# Nanobody design against a halobacterial PadR family regulator

The target is a PadR family transcriptional regulator from Halobacteria.

Target sequence: MFELTGFQRDLLYVIASLDRPSGQAVKELFEEDVGEVNHGRLYPNLDTLVNRSLVSKGQLDRRTNYYEITEEGLELLRERRAWENRMVEFLD

Starting nanobody, numbered sequentially along its chain: QVQLQESGGGLVQPGGSLRLSCAASGDTSGIKKEGWYRQSPGKQRELVATIDDDDSTQHVYSVKGRFTISRENAKNAWYLQMNSLKPEDTGVYYCHAKLEDNDNSWGQGTQVTVSS

In silico complex, binder last:
């Protein structure tokens, strides 16, 4: 998915870093590490990641969804990290 | 107003286990979320696990299956059971409480060192 915004890519990393997070858990870690995000920005972008098959969505209980990165999502992050490593190799 | 004190840290070999405890004192009625954070040398403090007032837990992926947060409300205490410890888990572990006014309370930290 070469059309991801920086925000969507940051969300993908946050989801991957947590064990099957709820949307609230994603929001909280994102805000702690990256920056403030409101409900109206967060959830449409989570839906975009799900619709593009980078994240799957399931239910923790009847009122709470969880998110989990897919193999496609992991591959996108691997490709991004490989590109970053080439671009800023001197940081190693 | 709320005071937190960690215990249970120490030196352990890779593969070993430790159980961290956090005891809360003072006005604990306002605590909304309890948690554990850690700080590795040269890095920023990072989340390890949280437990909400409905007993929902969240762990970071790197500790999945190895660490478990739990809470004992009657004792105003929560715990981090750490199994299968790795050198990468070395750091200062802080207990954390988020209060209903969005203030944060932090413990002073307990050192965990995983070294062969």
């Amino acid at each position: 998915m070469f059309e991801l915004t920086g925000f969507q890519r940051d969300l993908l990393y946050v989801i991957a870093s947590l064990d099957r997070p709820s949307g609230q858990a994603v929001k909280e870690l994102f805000e702690e590490d990256v920056g403030e995000v409101n409900h109206g920005r967060l959830y449409p972008n989570l839906d975009t990641l799900v619709n593009r098959s980078l994240v799957s969505k399931g239910q923790l209980d009847r009122r709470t969804n969880y998110y989990e990165i897919t193999e496609e999502g992991l591959e996108l992050l691997r490709e991004r990290r490989a590109w970053e490593n080439r671009m800023v190799e001197f940081l190693d | 107003q709320v005071q937190l004190q960690e215990s249970g840290g120490g030196l352990v070999q890779p593969g070993g286990s430790l159980r961290l405890s956090c005891a809360a004192s003072g006005d604990t009625s306002g605590i909304k979320k309890e948690g554990w954070y850690r700080q590795s040398p040269g890095k920023q403090r990072e989340l390890v696990a949280t437990i909400d007032d409905d007993d929902s837990t969240q762990h970071v992926y790197s500790v999945k299956g190895r660490f478990t947060i739990s809470r004992e409300n009657a004792k105003n205490a929560w715990y981090l059971q750490m199994n299968s410890l790795k050198p990468e888990d070395t750091g200062v572990y802080y207990c954390h409480a988020k209060l209903e006014d969005n203030d944060n309370s932090w413990g002073q930290g307990t050192q965990v060192t995983v070294s062969s």

All structures and binding effects described here are predicted by computation rather than measured in the laboratory.

## CDR2 and position 33 of CDR1

The first mutant combines D54T and S56I in the binder's CDR2, and predicted binding is stronger than for the starting design. Position 54 makes no steady contact before or after, while I56, unlike the serine, just reaches target T64. The added nonpolar surface may help, as may removing a negative charge near an acidic target, but the two effects cannot be separated. This mutant becomes the current lead.

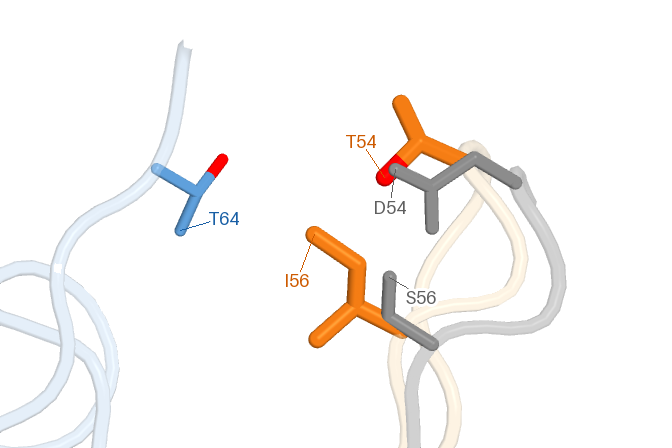
Binder substitutions D54T and S56I with target T64, showing old side chains in gray, new ones in orange and target residues in blue. The close-ups each come from a single predicted structure, whose polar contacts are dashed; the text counts only contacts that most of the models share.

Adding K33V in CDR1 together with I56V is predicted to destabilize the complex greatly. In the current lead, K33 forms a salt bridge with target E28 and I56 grazes target T64. The valines remove that positive charge and shorten both side chains, and the mutant cannot be placed reliably on the target. Neither is kept.

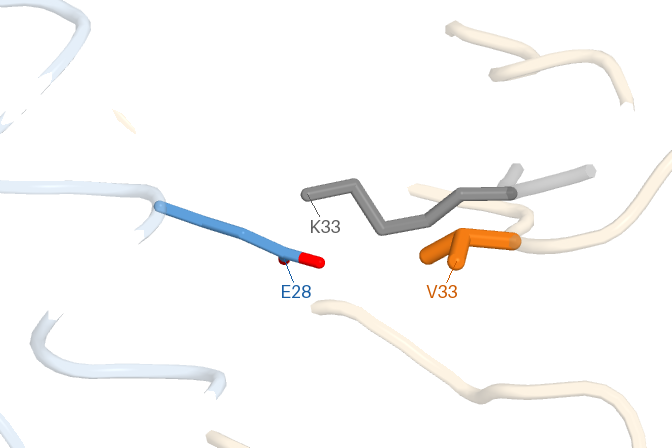
The binder's K33V substitution, shown with target E28.

With Q58Y and H59A in CDR2, predicted binding is far weaker. In the current lead, Q58 lies against target L18, P21 and A25 and hydrogen bonds to the backbone of target D19, while H59 pairs with D19 backbone to backbone. Alanine could in principle keep a backbone bond, which casts suspicion on the bulky tyrosine. However, no dependable bound structure emerges to check this, and both substitutions are dropped.

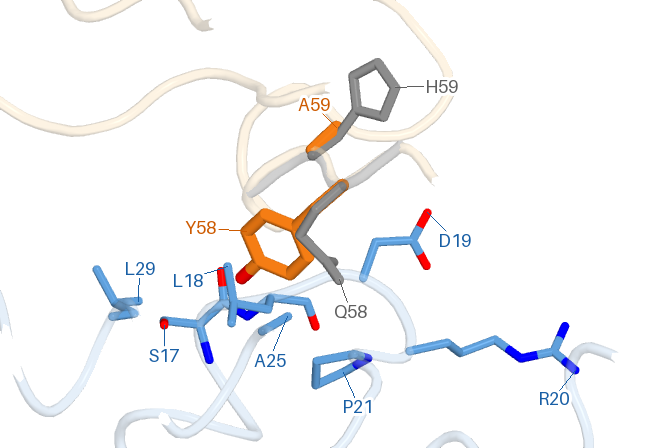
Q58Y and H59A laid onto the current lead's pose, with target residues including L18, D19, P21 and A25.

K33V on its own is predicted to destabilize the complex. The salt bridge to target E28 gives way to a glancing contact, and binder Q58 loses both its packing against target L18 and its hydrogen bond to target D19. K33 stays, as its charge pair seems to help seat the wider interface. The loss is smaller than for K33V with I56V, suggesting that shortening position 56 adds a cost in that pair.

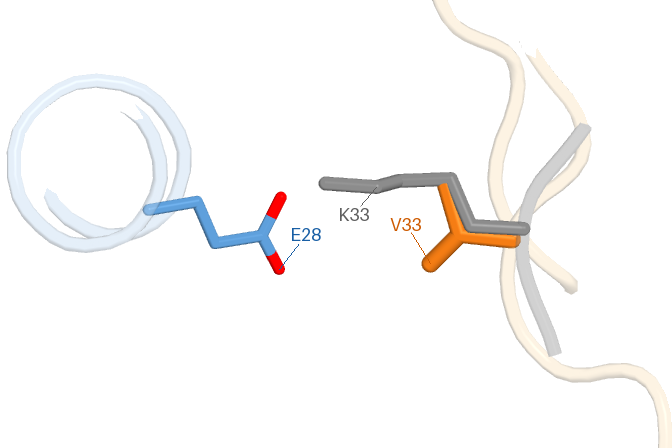
K33V as a single binder substitution, with target E28.

Pairing K33F with I56L makes predicted binding much weaker. Phenylalanine cannot replace the lysine's salt bridge to target E28, and leucine changes the branching of the side chain beside target T64. The mutant's position on the target is too uncertain to divide the blame, and the current lead stands.

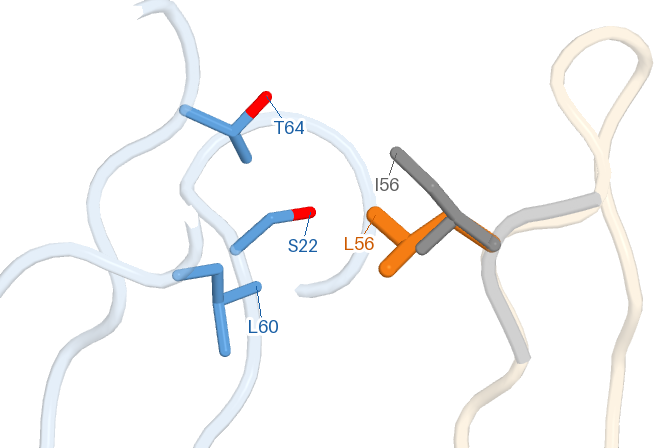
The binder's I56L substitution, with target S22, L60 and T64.

The single substitution I56D is predicted to destabilize the complex severely. A short, charged side chain replaces the light nonpolar contact with target T64, and no convincing bound arrangement is found. So small a contact hardly explains so large a loss, and a plausible further cause is the negative charge brought toward an acidic target. I56 is retained.

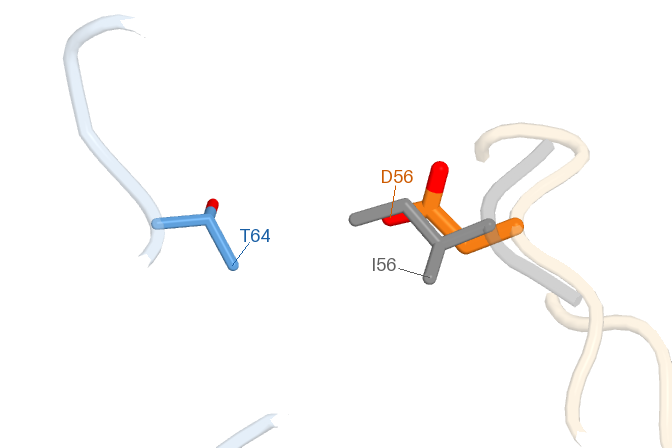
The binder's I56D substitution, with target T64.

## Positions 52 and 58, facing the target helix around A25

When D52F is introduced in CDR2, predicted binding is far stronger. The aspartate has no steady partner, whereas the phenyl ring rests on target A25 and E28. The gain probably comes from covering this helix surface while removing a carboxylate near E28. Although binder K64, in the framework, loses its salt bridge to target D19, this mutant becomes the current lead.

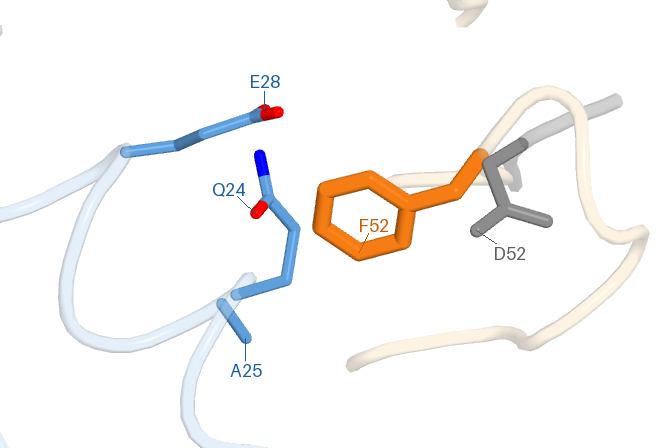
The binder's D52F substitution, with target Q24, A25 and E28.

F52E is predicted to destabilize the complex by a wide margin. The ring's packing on target A25 and E28 disappears, and the new carboxylate sits close to that of E28, where repulsion is expected. Binder K64 regains its salt bridge to target D19, but this evidently does not compensate, so F52 remains.

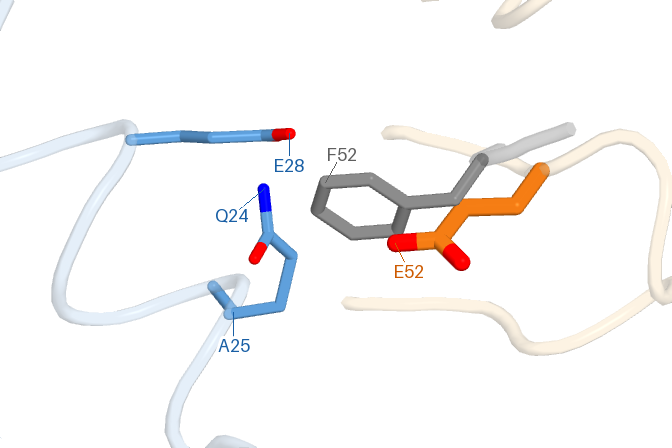
The binder's F52E substitution, with target Q24, A25 and E28.

For the double mutant F52W and Q58E, predicted binding is much weaker. W52 covers target Q24 as well as A25 and E28. E58 still lies against target P21 and A25, but leaves L18 and hydrogen bonds to the backbone of S22 instead of D19. Binder Y61 also comes off target L18, while binder K64 and K98 gain salt bridges to target D19 and E28, respectively. The hold around target L18 and the D19 backbone may matter more than these new contacts, though neither substitution is tested alone. Both are discarded.

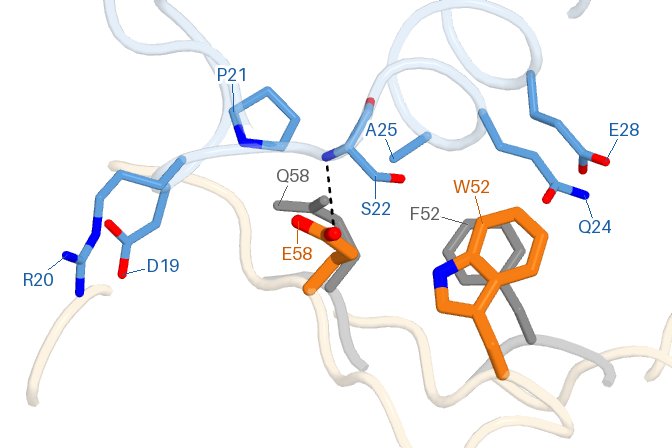
Binder substitutions F52W and Q58E, with target residues including D19, P21, S22, Q24, A25 and E28.

Q58R alone is predicted to destabilize the complex greatly. Glutamine fits against target L18, P21 and A25 while bonding to the D19 backbone, and the longer, charged arginine may be unable to do both. The mutant has no trustworthy placement to confirm this, and Q58 is kept.

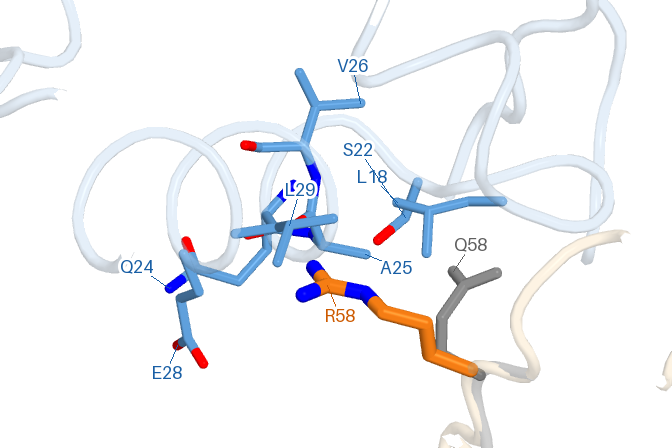
Q58R laid onto the current lead's pose, with target residues including L18, S22, A25 and L29.

Predicted binding is weaker with F52Q. Glutamine makes no lasting contact where the ring covers target A25 and E28, and binder I56 slips off target T64, although the salt bridge from binder K64 to target D19 returns. The penalty is milder than for the similarly sized glutamate, which suggests that lost packing and negative charge each carry a cost. The current lead is unchanged.

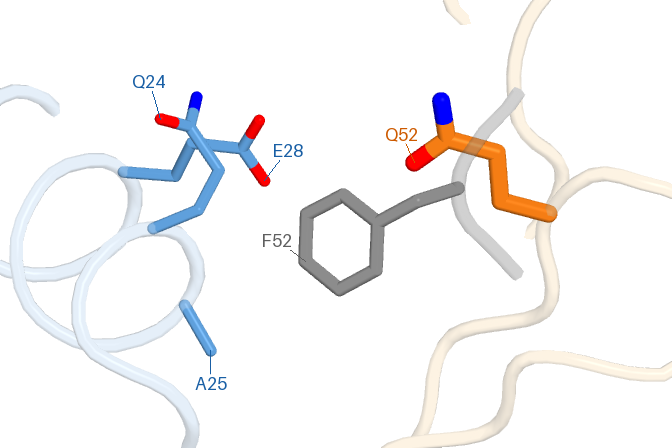
The binder's F52Q substitution, with target Q24, A25 and E28.

## The target helix from Q24 to E32 and the adjoining loop

K33R is predicted to stabilize the complex. Lysine pairs only with target E28, whereas arginine's broad guanidinium group bridges both E28 and E32, one helical turn apart. Elsewhere, binder F52 extends its packing to target L29, and binder D53 and T54 each gain a hydrogen bond to target Q24. Together these appear to outweigh the loss of framework Y37's hydrogen bond and packing with target E32. R33 is carried forward in the current lead.

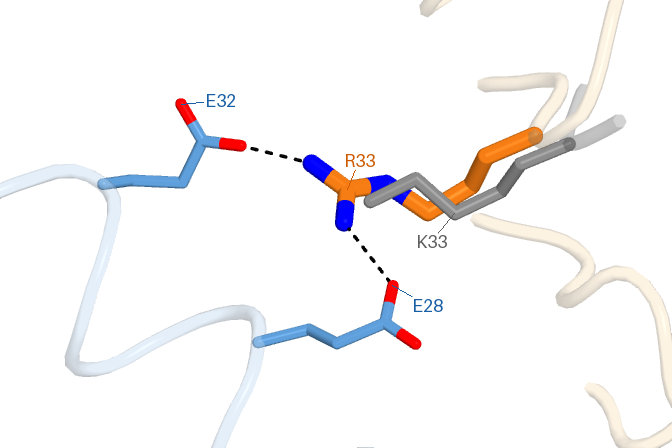
The binder's K33R substitution, with target E28 and E32.

On this background, F52V gives weaker predicted binding. The ring spans target Q24, A25, E28 and L29, but valine reaches only A25 and E28. Binder D53 and T54 lose their hydrogen bonds to target Q24, and I56 loses contact with target T64. New packing by binder R33 on target E28 and by binder T50 on target L29 does not make up the difference. Valine seems too small for this surface and is not adopted.

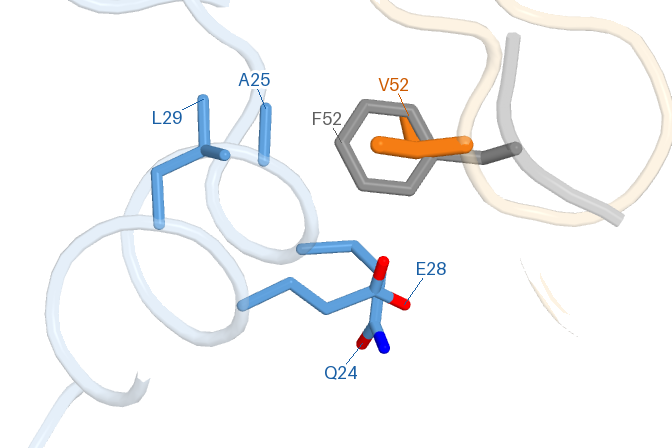
The binder's F52V substitution, with target Q24, A25, E28 and L29.

The F52M substitution is predicted to destabilize the complex sharply. Methionine keeps contact with target Q24 and A25 but not with E28 or L29. The binder also loses R33's salt bridge to target E32, framework L47's packing on target L29 and D53's hydrogen bond to target Q24. Hydrophobicity alone appears insufficient, perhaps because a flexible chain supports the neighboring contacts less well than a rigid ring. F52 stays.

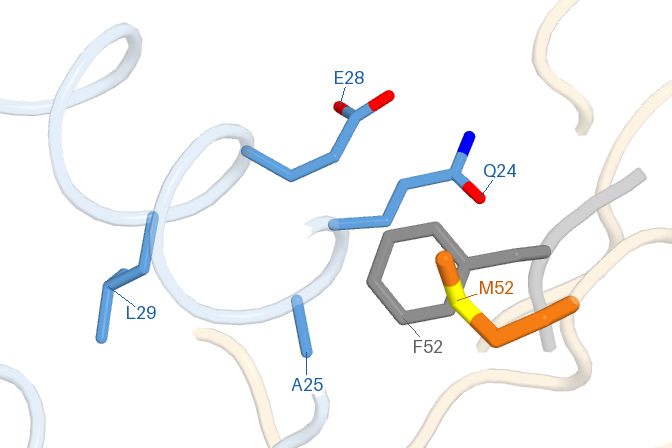
The binder's F52M substitution, with target Q24, A25, E28 and L29.

In CDR3, K98Y makes predicted binding weaker. The current lead's K98 forms a salt bridge with target E32, while tyrosine finds no consistent partner. Binder Y37 recovers its hydrogen bond to E32, but that neutral contact seems a poor trade for the charge pair, so K98 is retained.

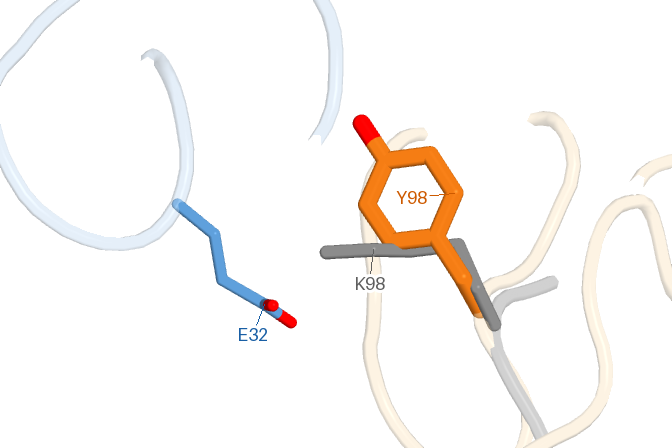
The binder's K98Y substitution, with target E32.

Combining D53S with Q58D is predicted to destabilize the complex heavily. Binder D53 hydrogen bonds to target Q24 but also sits near the like charge of target E28, so serine could help or hurt. Aspartate at 58 is shorter than glutamine, negatively charged and without an amide donor, so it probably cannot preserve the fit against the target's L18 to P21 loop. With no reliable model of the bound mutant, the cause stays unresolved, and neither substitution is kept.

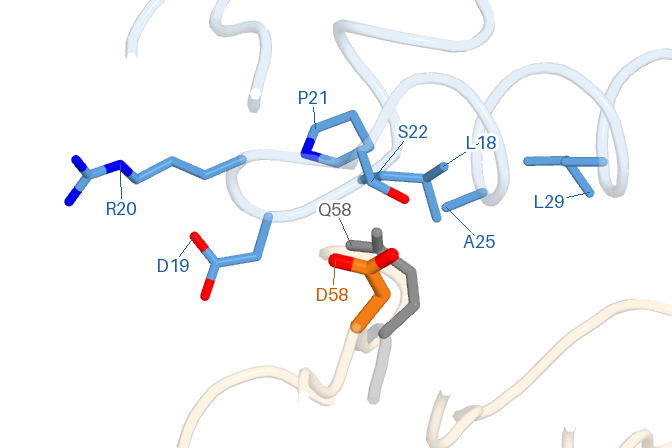
The binder's Q58D substitution, with target residues including L18, D19, P21 and A25.

## The whole interface

The best design overall carries K33R, D52F, D54T and S56I. Its predicted binding is far stronger than that of the starting nanobody, and its interface is modelled with confidence.

Final sequence: QVQLQESGGGLVQPGGSLRLSCAASGDTSGIKREGWYRQSPGKQRELVATIFDTDITQHVYSVKGRFTISRENAKNAWYLQMNSLKPEDTGVYYCHAKLEDNDNSWGQGTQVTVSS

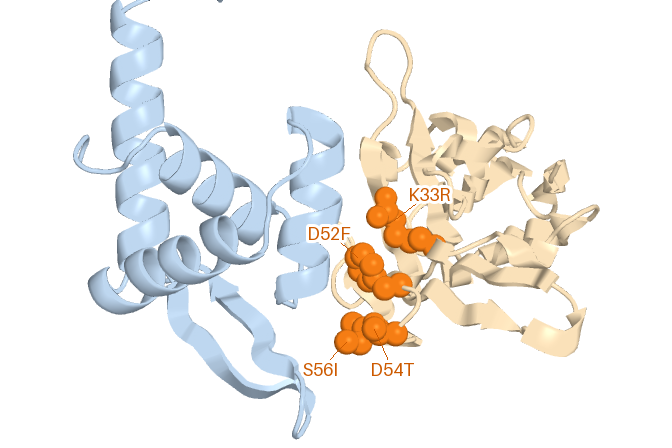
The whole final complex, with the target in pale blue, the binder in pale orange and side chains that differ from the start as orange spheres.

The predictions favor a binder that covers the target helix with an aromatic ring and meets its glutamates with positive charge. Phenylalanine is the best residue tried at binder position 52, where it spans target Q24, A25, E28 and L29. Arginine at 33 pairs with target E28 and E32, and lysine at 98 adds another salt bridge to E32.

Along the adjoining target loop, the predictions favor keeping glutamine at binder position 58, along with the backbone hydrogen bonds from binder H59 and Y61 to target D19 and S17. Supporting contacts come from binder I56 on target T64, L47 on target L29, and D53 and T54 with target Q24.

The predictions argue against acidic side chains at binder positions 52 and 56, small or flexible replacements for F52, and removing the positive charge at 33 or 98. Every mutant that alters Q58 also has far weaker predicted binding, although only arginine is tested there alone.